Side-chain recognition between a minibinder and CheD

A surface that mixes greasy side chains, charges and exposed backbone poses a double problem: a partner must cover the nonpolar patches while making up for the water it strips from the polar groups. The probable chemoreceptor glutamine deamidase CheD, from Pseudomonadota, presented such a surface to a 67-residue minibinder.

Target sequence: MKTPPGTVEIFLAPGEHYFGDRHTRIRTLLGSCVAISLWHPQRHLGGMCHYLLPARMRGETEELDGKYADEALHLLIGELTRAGTRLQDYECKLFGGGNMFPDRQRKTARCAADHVGRKNAQAGRDLMRRHGLRPAREDLEGAGHRNVIFDLWTGNVWVKHVVLPAAPAQCANCEGNTLCLNG

Starting binder sequence: QDVENMTLEQLEQLAMQNVGDVDILTRAEQALIARYEAENGLGIDSNDDIIPAASPEEAEEIRREAQ

Computed backbone of the complex, before any changes:
């Protein structure tokens, strides 16, 4: 992917958000976390957030925290509002919510219960529905992690979804470097 | 927590034992991602399996134009 001259590249860490323009590229890495991208097709404005959990129970006096899905979206909405635009003018996409620990999915044990990634993916979908947004694309859930690049001059989002090798299960009868097939 | 020195299994256990602690879980996941990408050349700068988040028809056009 070639970048135009003068491109500002932003690496988005967990809990952060960034709102930029046609000179911006945003990159992020997603395990169980989810990114929401917003892009204005006419203005080439847009942004991304990277949230870690769906929501929190918090005191009324706490500031918004981009670690939580609902708060992260509110932070982005604040940015686009300050830019003089409306949320419904933006193309929205969702990424992430992966399962970083695929050996849990290979087991038949009940320890394959719901994981954070699936909860985060559902939170993203629920937020879109509550705001009347229909995501133009979703790339959610599944084993592994995602590398994401968001190019604001085109609105294109590029995704590399990597499925990690299963970690060996640890049990009392096995050495740490041997896959144990006994439950 | 010193996630940089943990094994993959230790990182997994740390995450699973601390799903209610967003900071610990996230550090474990980010450490896993960084380690795998460094060791296996799996970062976005590699040319393998980078795909536009678009319809199949749009994705193919975007890939051609990005070449």
């Amino acid at each position: 992917m070639k970048t135009p001259p003068g491109t500002v590249e932003i690496f988005l860490a967990p809990g952060e958000h960034y709102f930029g323009d046609r000179h911006t590229r945003i990159r992020t890495l997603l395990g169980s976390c989810v990114a929401i991208s917003l892009w204005h097709p006419q203005r080439h404005l847009g942004g991304m957030c990277h949230y870690l959990l769906p929501a929190r129970m918090r005191g009324e006096t706490e500031e918004l925290d981009g670690k939580y899905a609902d708060e992260a979206l509110h932070l982005l909405i604040g940015e686009l509002t300050r830019a003089g635009t409306r949320l419904q003018d933006y193309e929205c996409k969702l990424f992430g919510g992966g399962n970083m620990f695929p050996d849990r999915q290979r087991k038949t044990a009940r320890c394959a219960a719901d994981h954070v990634g699936r909860k985060n993916a559902q939170a993203g979908r629920d937020l879109m529905r509550r705001h009347g947004l229909r995501p133009a694309r979703e790339d959610l859930e599944g084993a592994g992690h995602r590398n994401v690049i968001f190019d604001l001059w085109t609105g294109n989002v590029w995704v590399k979804h990597v499925v990690l090798p299963a970690a060996p299960a640890q049990c009392a009868n096995c050495e740490g470097n041997t896959l144990c097939l006994n439950g | 927590q010193d996630v940089e020195n943990m094994t993959l299994e230790q990182l997994e256990q740390l995450a699973m034992q601390n799903v209610g602690d967003v900071d610990i879980l996230t550090r474990a996941e980010q450490a896993l991602i960084a380690r795998y990408e460094a060791e296996n050349g799996l970062g976005i700068d590699s040319n393998d399996d980078i795909i536009p988040a678009a319809s199949p028809e749009e994705a193919e056009e975007i890939r051609r134009e990005a070449q």

All structures and outcomes here were computed, and none was measured by experiment. Each variant was made from the best design so far and compared with it, and only improvements were carried forward.

The first mutation, Q30V, replaced a glutamine in the binder's second helix that lay against the target's Pro14 and hydrogen-bonded to the backbone of its Leu29. In a word, the predicted effect was neutral. Valine cannot make that side-chain bond, but the variant could not be placed reliably on the target, so the tolerance went unexplained.

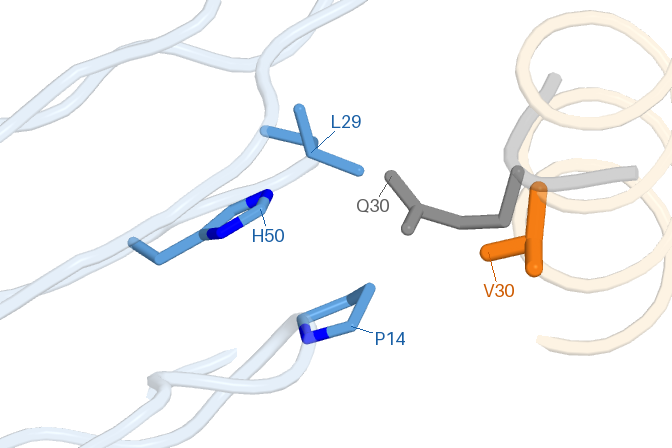
Q30V, with the old side chain in gray, the new one in orange, and target residues Pro14, Leu29 and His50 in blue. Dashes in these pictures mark polar contacts in a single prediction; the text counts only contacts that most of the models share.

In the same helix, E29V removed a glutamate that touched the target's Gly31, Ser32 and Met100 and hydrogen-bonded to both the backbone and side chain of that serine. The computed verdict on binding was unfavorable. No dependable structure emerged, though a short, nonpolar valine would presumably have left the serine without its partner.

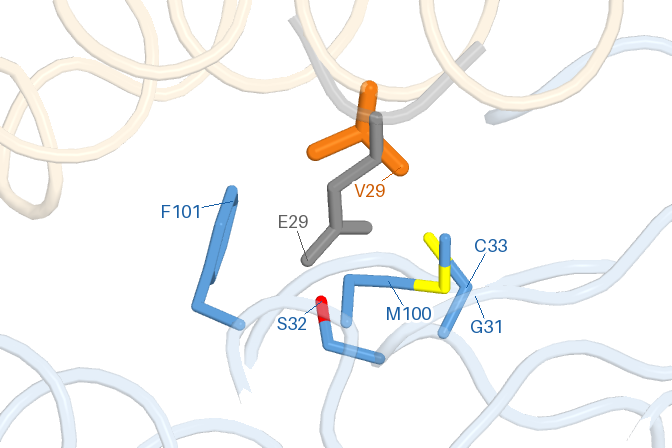
E29V beside target residues Gly31, Ser32 and Met100.

I44Y altered a residue in the binder's long loop that rested on the target's Asn147 and Ile149. Essentially no change in binding was predicted. The variant's position was too uncertain to show what the larger ring did.

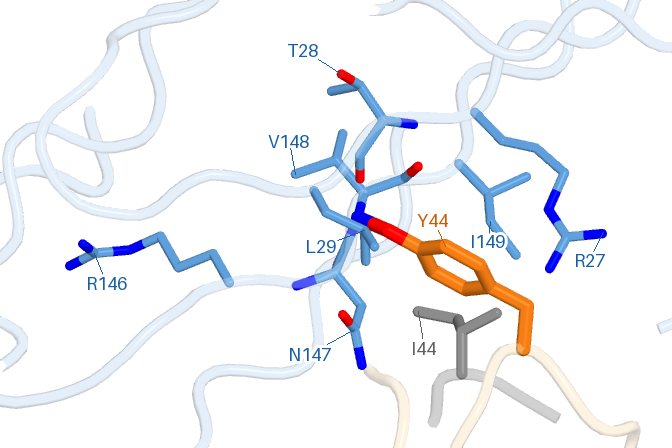
I44Y near target residues Arg27, Asn147 and Ile149.

Further along the loop, I50F replaced an isoleucine that touched the target's Met1 and Trp158. Put briefly, predicted binding was far better, and this variant became the best design so far. Phe50 kept those partners and also reached Asn147, Ile149, Val159 and Lys160 on the target's strands, probably because a broad ring covered surface that isoleucine could not span. Elsewhere, the binder's Met16 gained contact with target Phe101, while its Ile44 left Asn147 and Ile149 and its Glu12 lost a salt bridge to target Arg104.

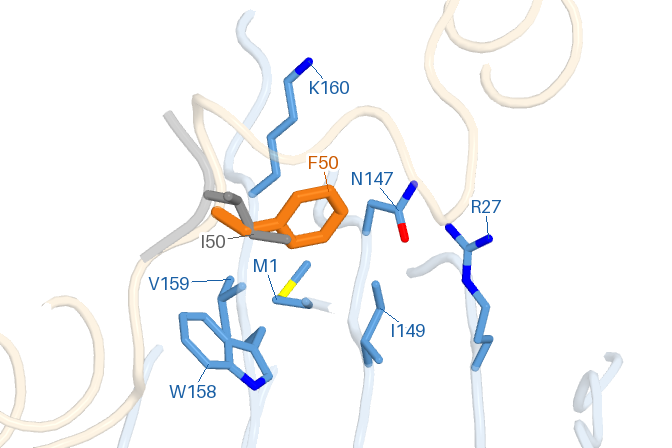
I50F among target residues Met1, Asn147, Ile149, Trp158, Val159 and Lys160.

F50V then put valine in place of the ring lying across those strands. The modelled verdict was strongly unfavorable, and Phe50 stayed. Val50 touched the target's Met1, Trp158 and Val159 but fell short of Asn147, Ile149 and Lys160, and the return of the binder's Glu12 salt bridge did not compensate. Since isoleucine and valine are also hydrophobic, the advantage of phenylalanine seemed to lie in size and shape.

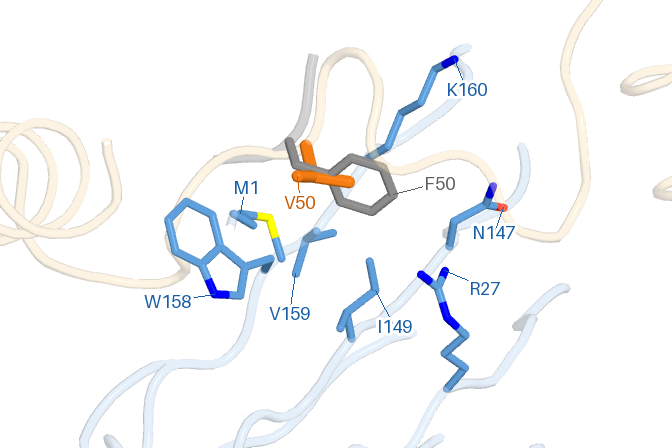
F50V with target residues Met1, Asn147, Ile149, Trp158, Val159 and Lys160.

L42Q changed a binder loop leucine that had no persistent target contact in the best design so far. Predicted binding showed no appreciable change. Glutamine found no lasting partner either, which suggested that polarity mattered little here.

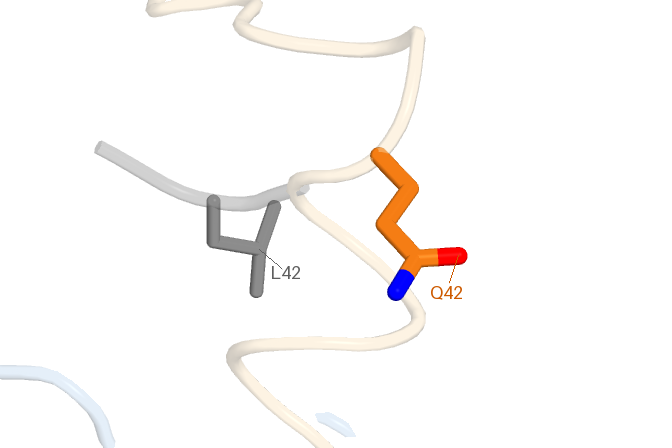
L42Q, with the old binder superimposed on the new pose and no target residue near enough to draw.

I44E introduced a charge at the binder's Ile44, which by now also lacked a steady partner. The prediction, in short, was neutral. The glutamate stayed free of the target, probably solvated, and a new contact between binder Met16 and target Ala109 brought no evident benefit.

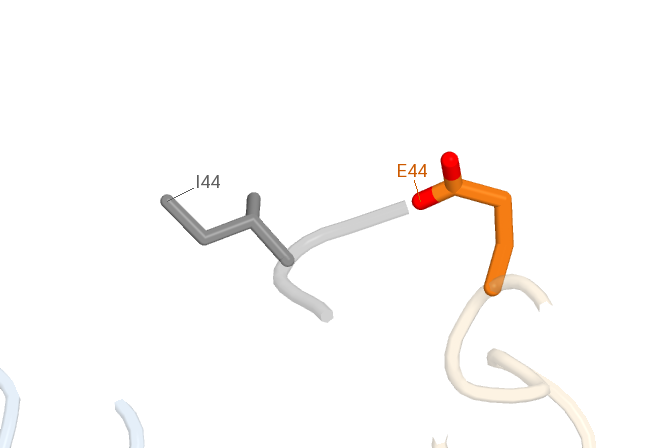
I44E, with the old binder overlaid on the new pose and no target residue within drawing range.

Next door, D45Y exchanged a loop aspartate with no stable hold on the target for tyrosine. The computed verdict was neutral. The ring made no sustained contact, although binder Asn47 gained a hydrogen bond to the backbone of target Met1. Aromatic bulk apparently added little without a surface to settle on.

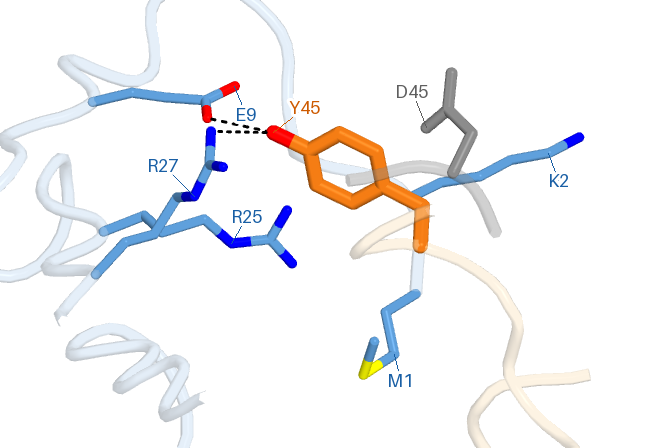
D45Y near target residues Met1, Lys2, Glu9, Arg25 and Arg27.

Back in the second helix, E37D shortened a glutamate that touched the target's Leu29 and hydrogen-bonded to its His145 and Asn147. The expected change in binding was negligible. Asp37 kept only the bond to Asn147, while binder Thr26, Glu29 and Gln30 gained contacts with target Cys33, Gly31 and Leu29, respectively. Either these offset the losses or the lost contacts had contributed little.

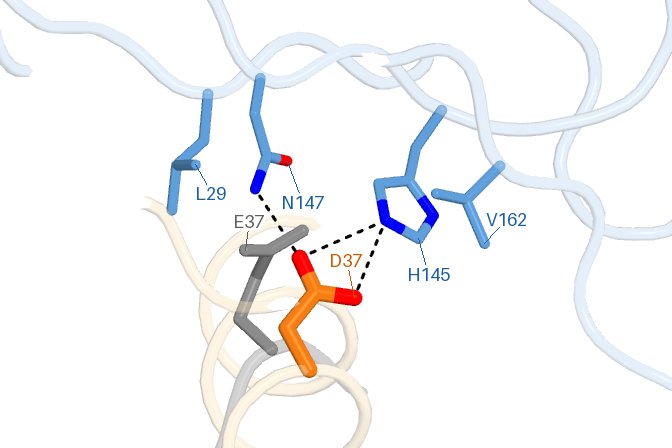
E37D beside target residues Leu29, His145 and Asn147.

L32Y replaced a leucine of that helix whose only partner in the best design so far was the target's Phe101. In a word, predicted binding was better, and the mutation was carried forward alongside I50F. Tyr32 lay against the target's Met100, Phe101 and Leu164. Its longer, flat side chain plausibly bridged these nonpolar residues from separate loops. Binder Glu29 also gained contact with target Gly31, and binder Leu42 with target Val162.

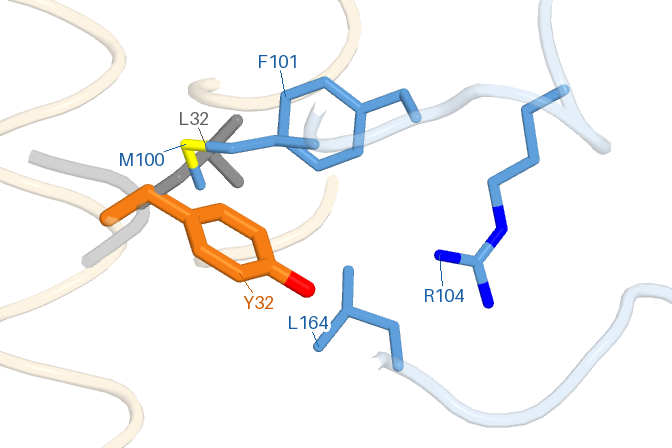
L32Y among target residues Met100, Phe101, Arg104 and Leu164.

In the long loop, P52I replaced a proline resting on the target's Trp158. The verdict on modelled binding was unfavorable. Ile52 touched both Trp158 and Asn156, but in the binder's third helix Ile62 lost both of those target residues and Ala66 lost Trp158. Proline may have held the loop in a shape that let this helix approach, so that a local gain carried a wider cost.

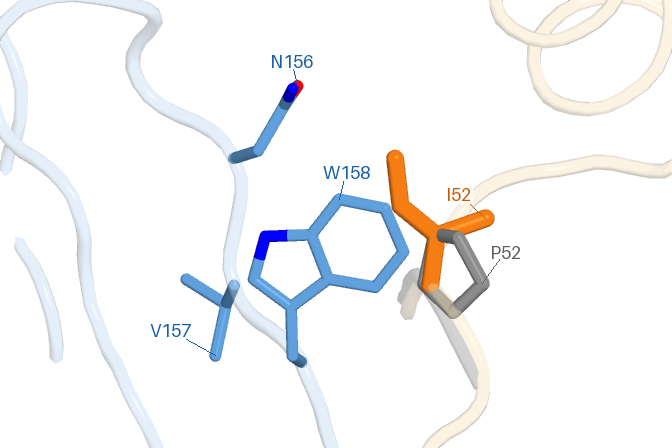
P52I against target residues Asn156, Val157 and Trp158.

Y32T put threonine where the binder's tyrosine had spanned the target's Met100, Phe101 and Leu164. Predicted binding decreased, and Tyr32 was retained. Thr32 reached only Met100, and binder Met16 lost target Phe101, although binder Glu37 gained target Leu29. As both leucine and threonine fared worse than tyrosine, the ring's reach probably mattered more than greasiness or a hydroxyl alone.

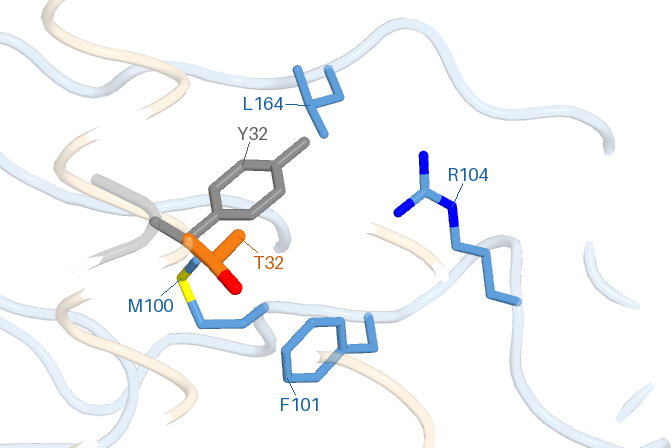
Y32T with target residues Met100, Phe101, Arg104 and Leu164.

E29Q removed the charge from the binder glutamate that hydrogen-bonded to the target's Ser32 and nestled against Gly31, Ser32 and Met100. Summed up, the predicted effect was neutral. Gln29 packed only against Met100 but preserved the bonds to the serine's backbone and side chain. Set beside the valine result, this suggested that length and hydrogen bonding counted for more than charge.

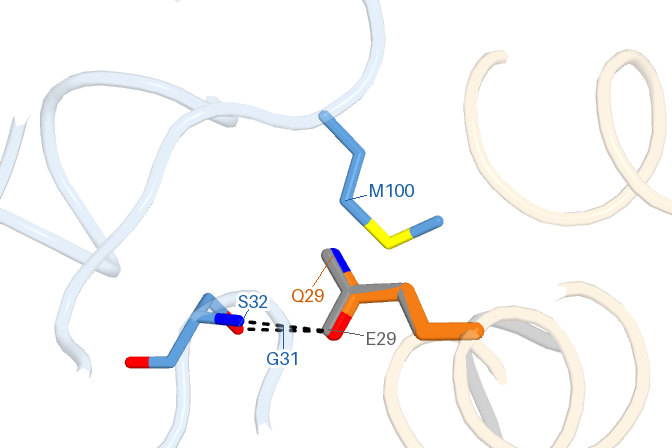
E29Q beside target residues Gly31, Ser32 and Met100.

E37M substituted a nonpolar chain for the binder glutamate that now touched and hydrogen-bonded to the target's His145 and Asn147. The computed verdict on binding was neutral. Met37 simply leaned on Asn147, and binder Leu42 lost contact with target Val162. Together with the aspartate variant, this implied that the hydrogen bonds here gave little net benefit, perhaps because they barely repaid the cost of desolvating a carboxylate.

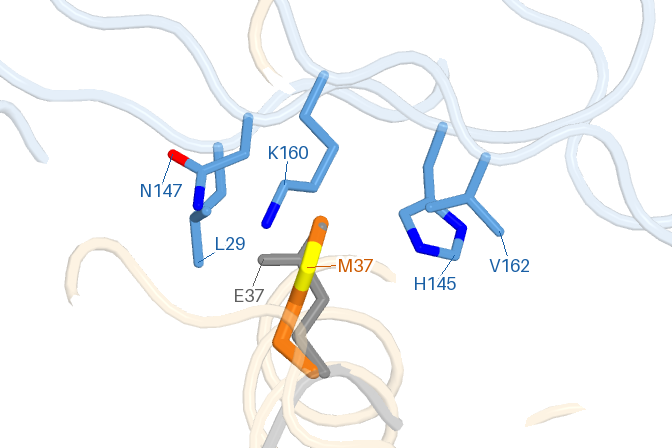
E37M near target residues His145, Asn147 and Val162.

A54G removed the methyl group from a binder loop alanine whose backbone hydrogen-bonded to the target's Arg137. A decrease in binding was predicted. Gly54 only grazed the target's Lys93 and Arg137, the hydrogen bond was gone, and binder Ala66 lost target Trp158. Glycine can form the same backbone bond, so added flexibility was a likely cause.

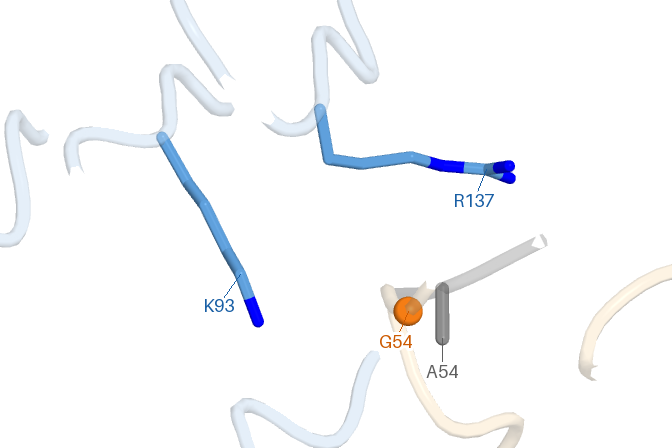
A54G with target residues Lys93 and Arg137.

The best design overall carried I50F and L32Y. Its interface was modelled with confidence, and it was predicted to bind far better than the start.

Final binder sequence: QDVENMTLEQLEQLAMQNVGDVDILTRAEQAYIARYEAENGLGIDSNDDFIPAASPEEAEEIRREAQ

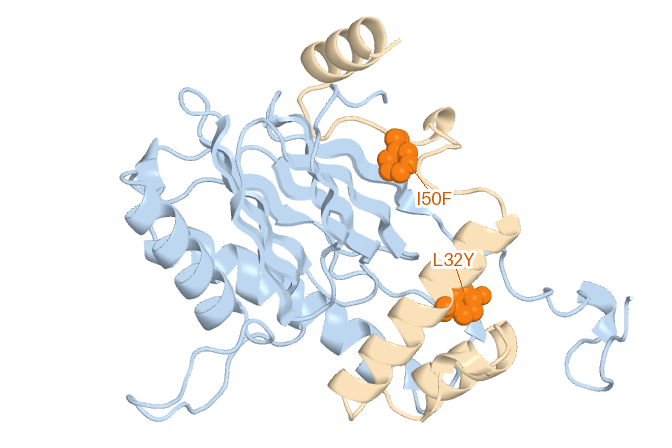
The whole final complex, with the target in pale blue, the binder in pale orange, and the side chains changed by I50F and L32Y as orange spheres.

The predictions favored a binder with aromatic rings on two separate patches of CheD: phenylalanine at position 50, across the target strands bearing Ile149 and Trp158, and tyrosine at position 32, against the target's Met100, Phe101 and Leu164. At binder position 29 they favored a long polar side chain, glutamate or glutamine, able to hydrogen-bond to the target's Ser32. They also favored keeping the binder's Pro52 and Ala54, in a stretch where its Ile51 and Ala53 paired backbone to backbone with the target's Val159 and Val157. Binder positions 30, 37, 42, 44 and 45 tolerated the substitutions tried but gained nothing from them, even from tyrosine at 44 or 45. The changes to avoid, by these predictions, were short branched side chains at 29, 32 and 50, and mutations likely to reshape or loosen the loop at 52 and 54.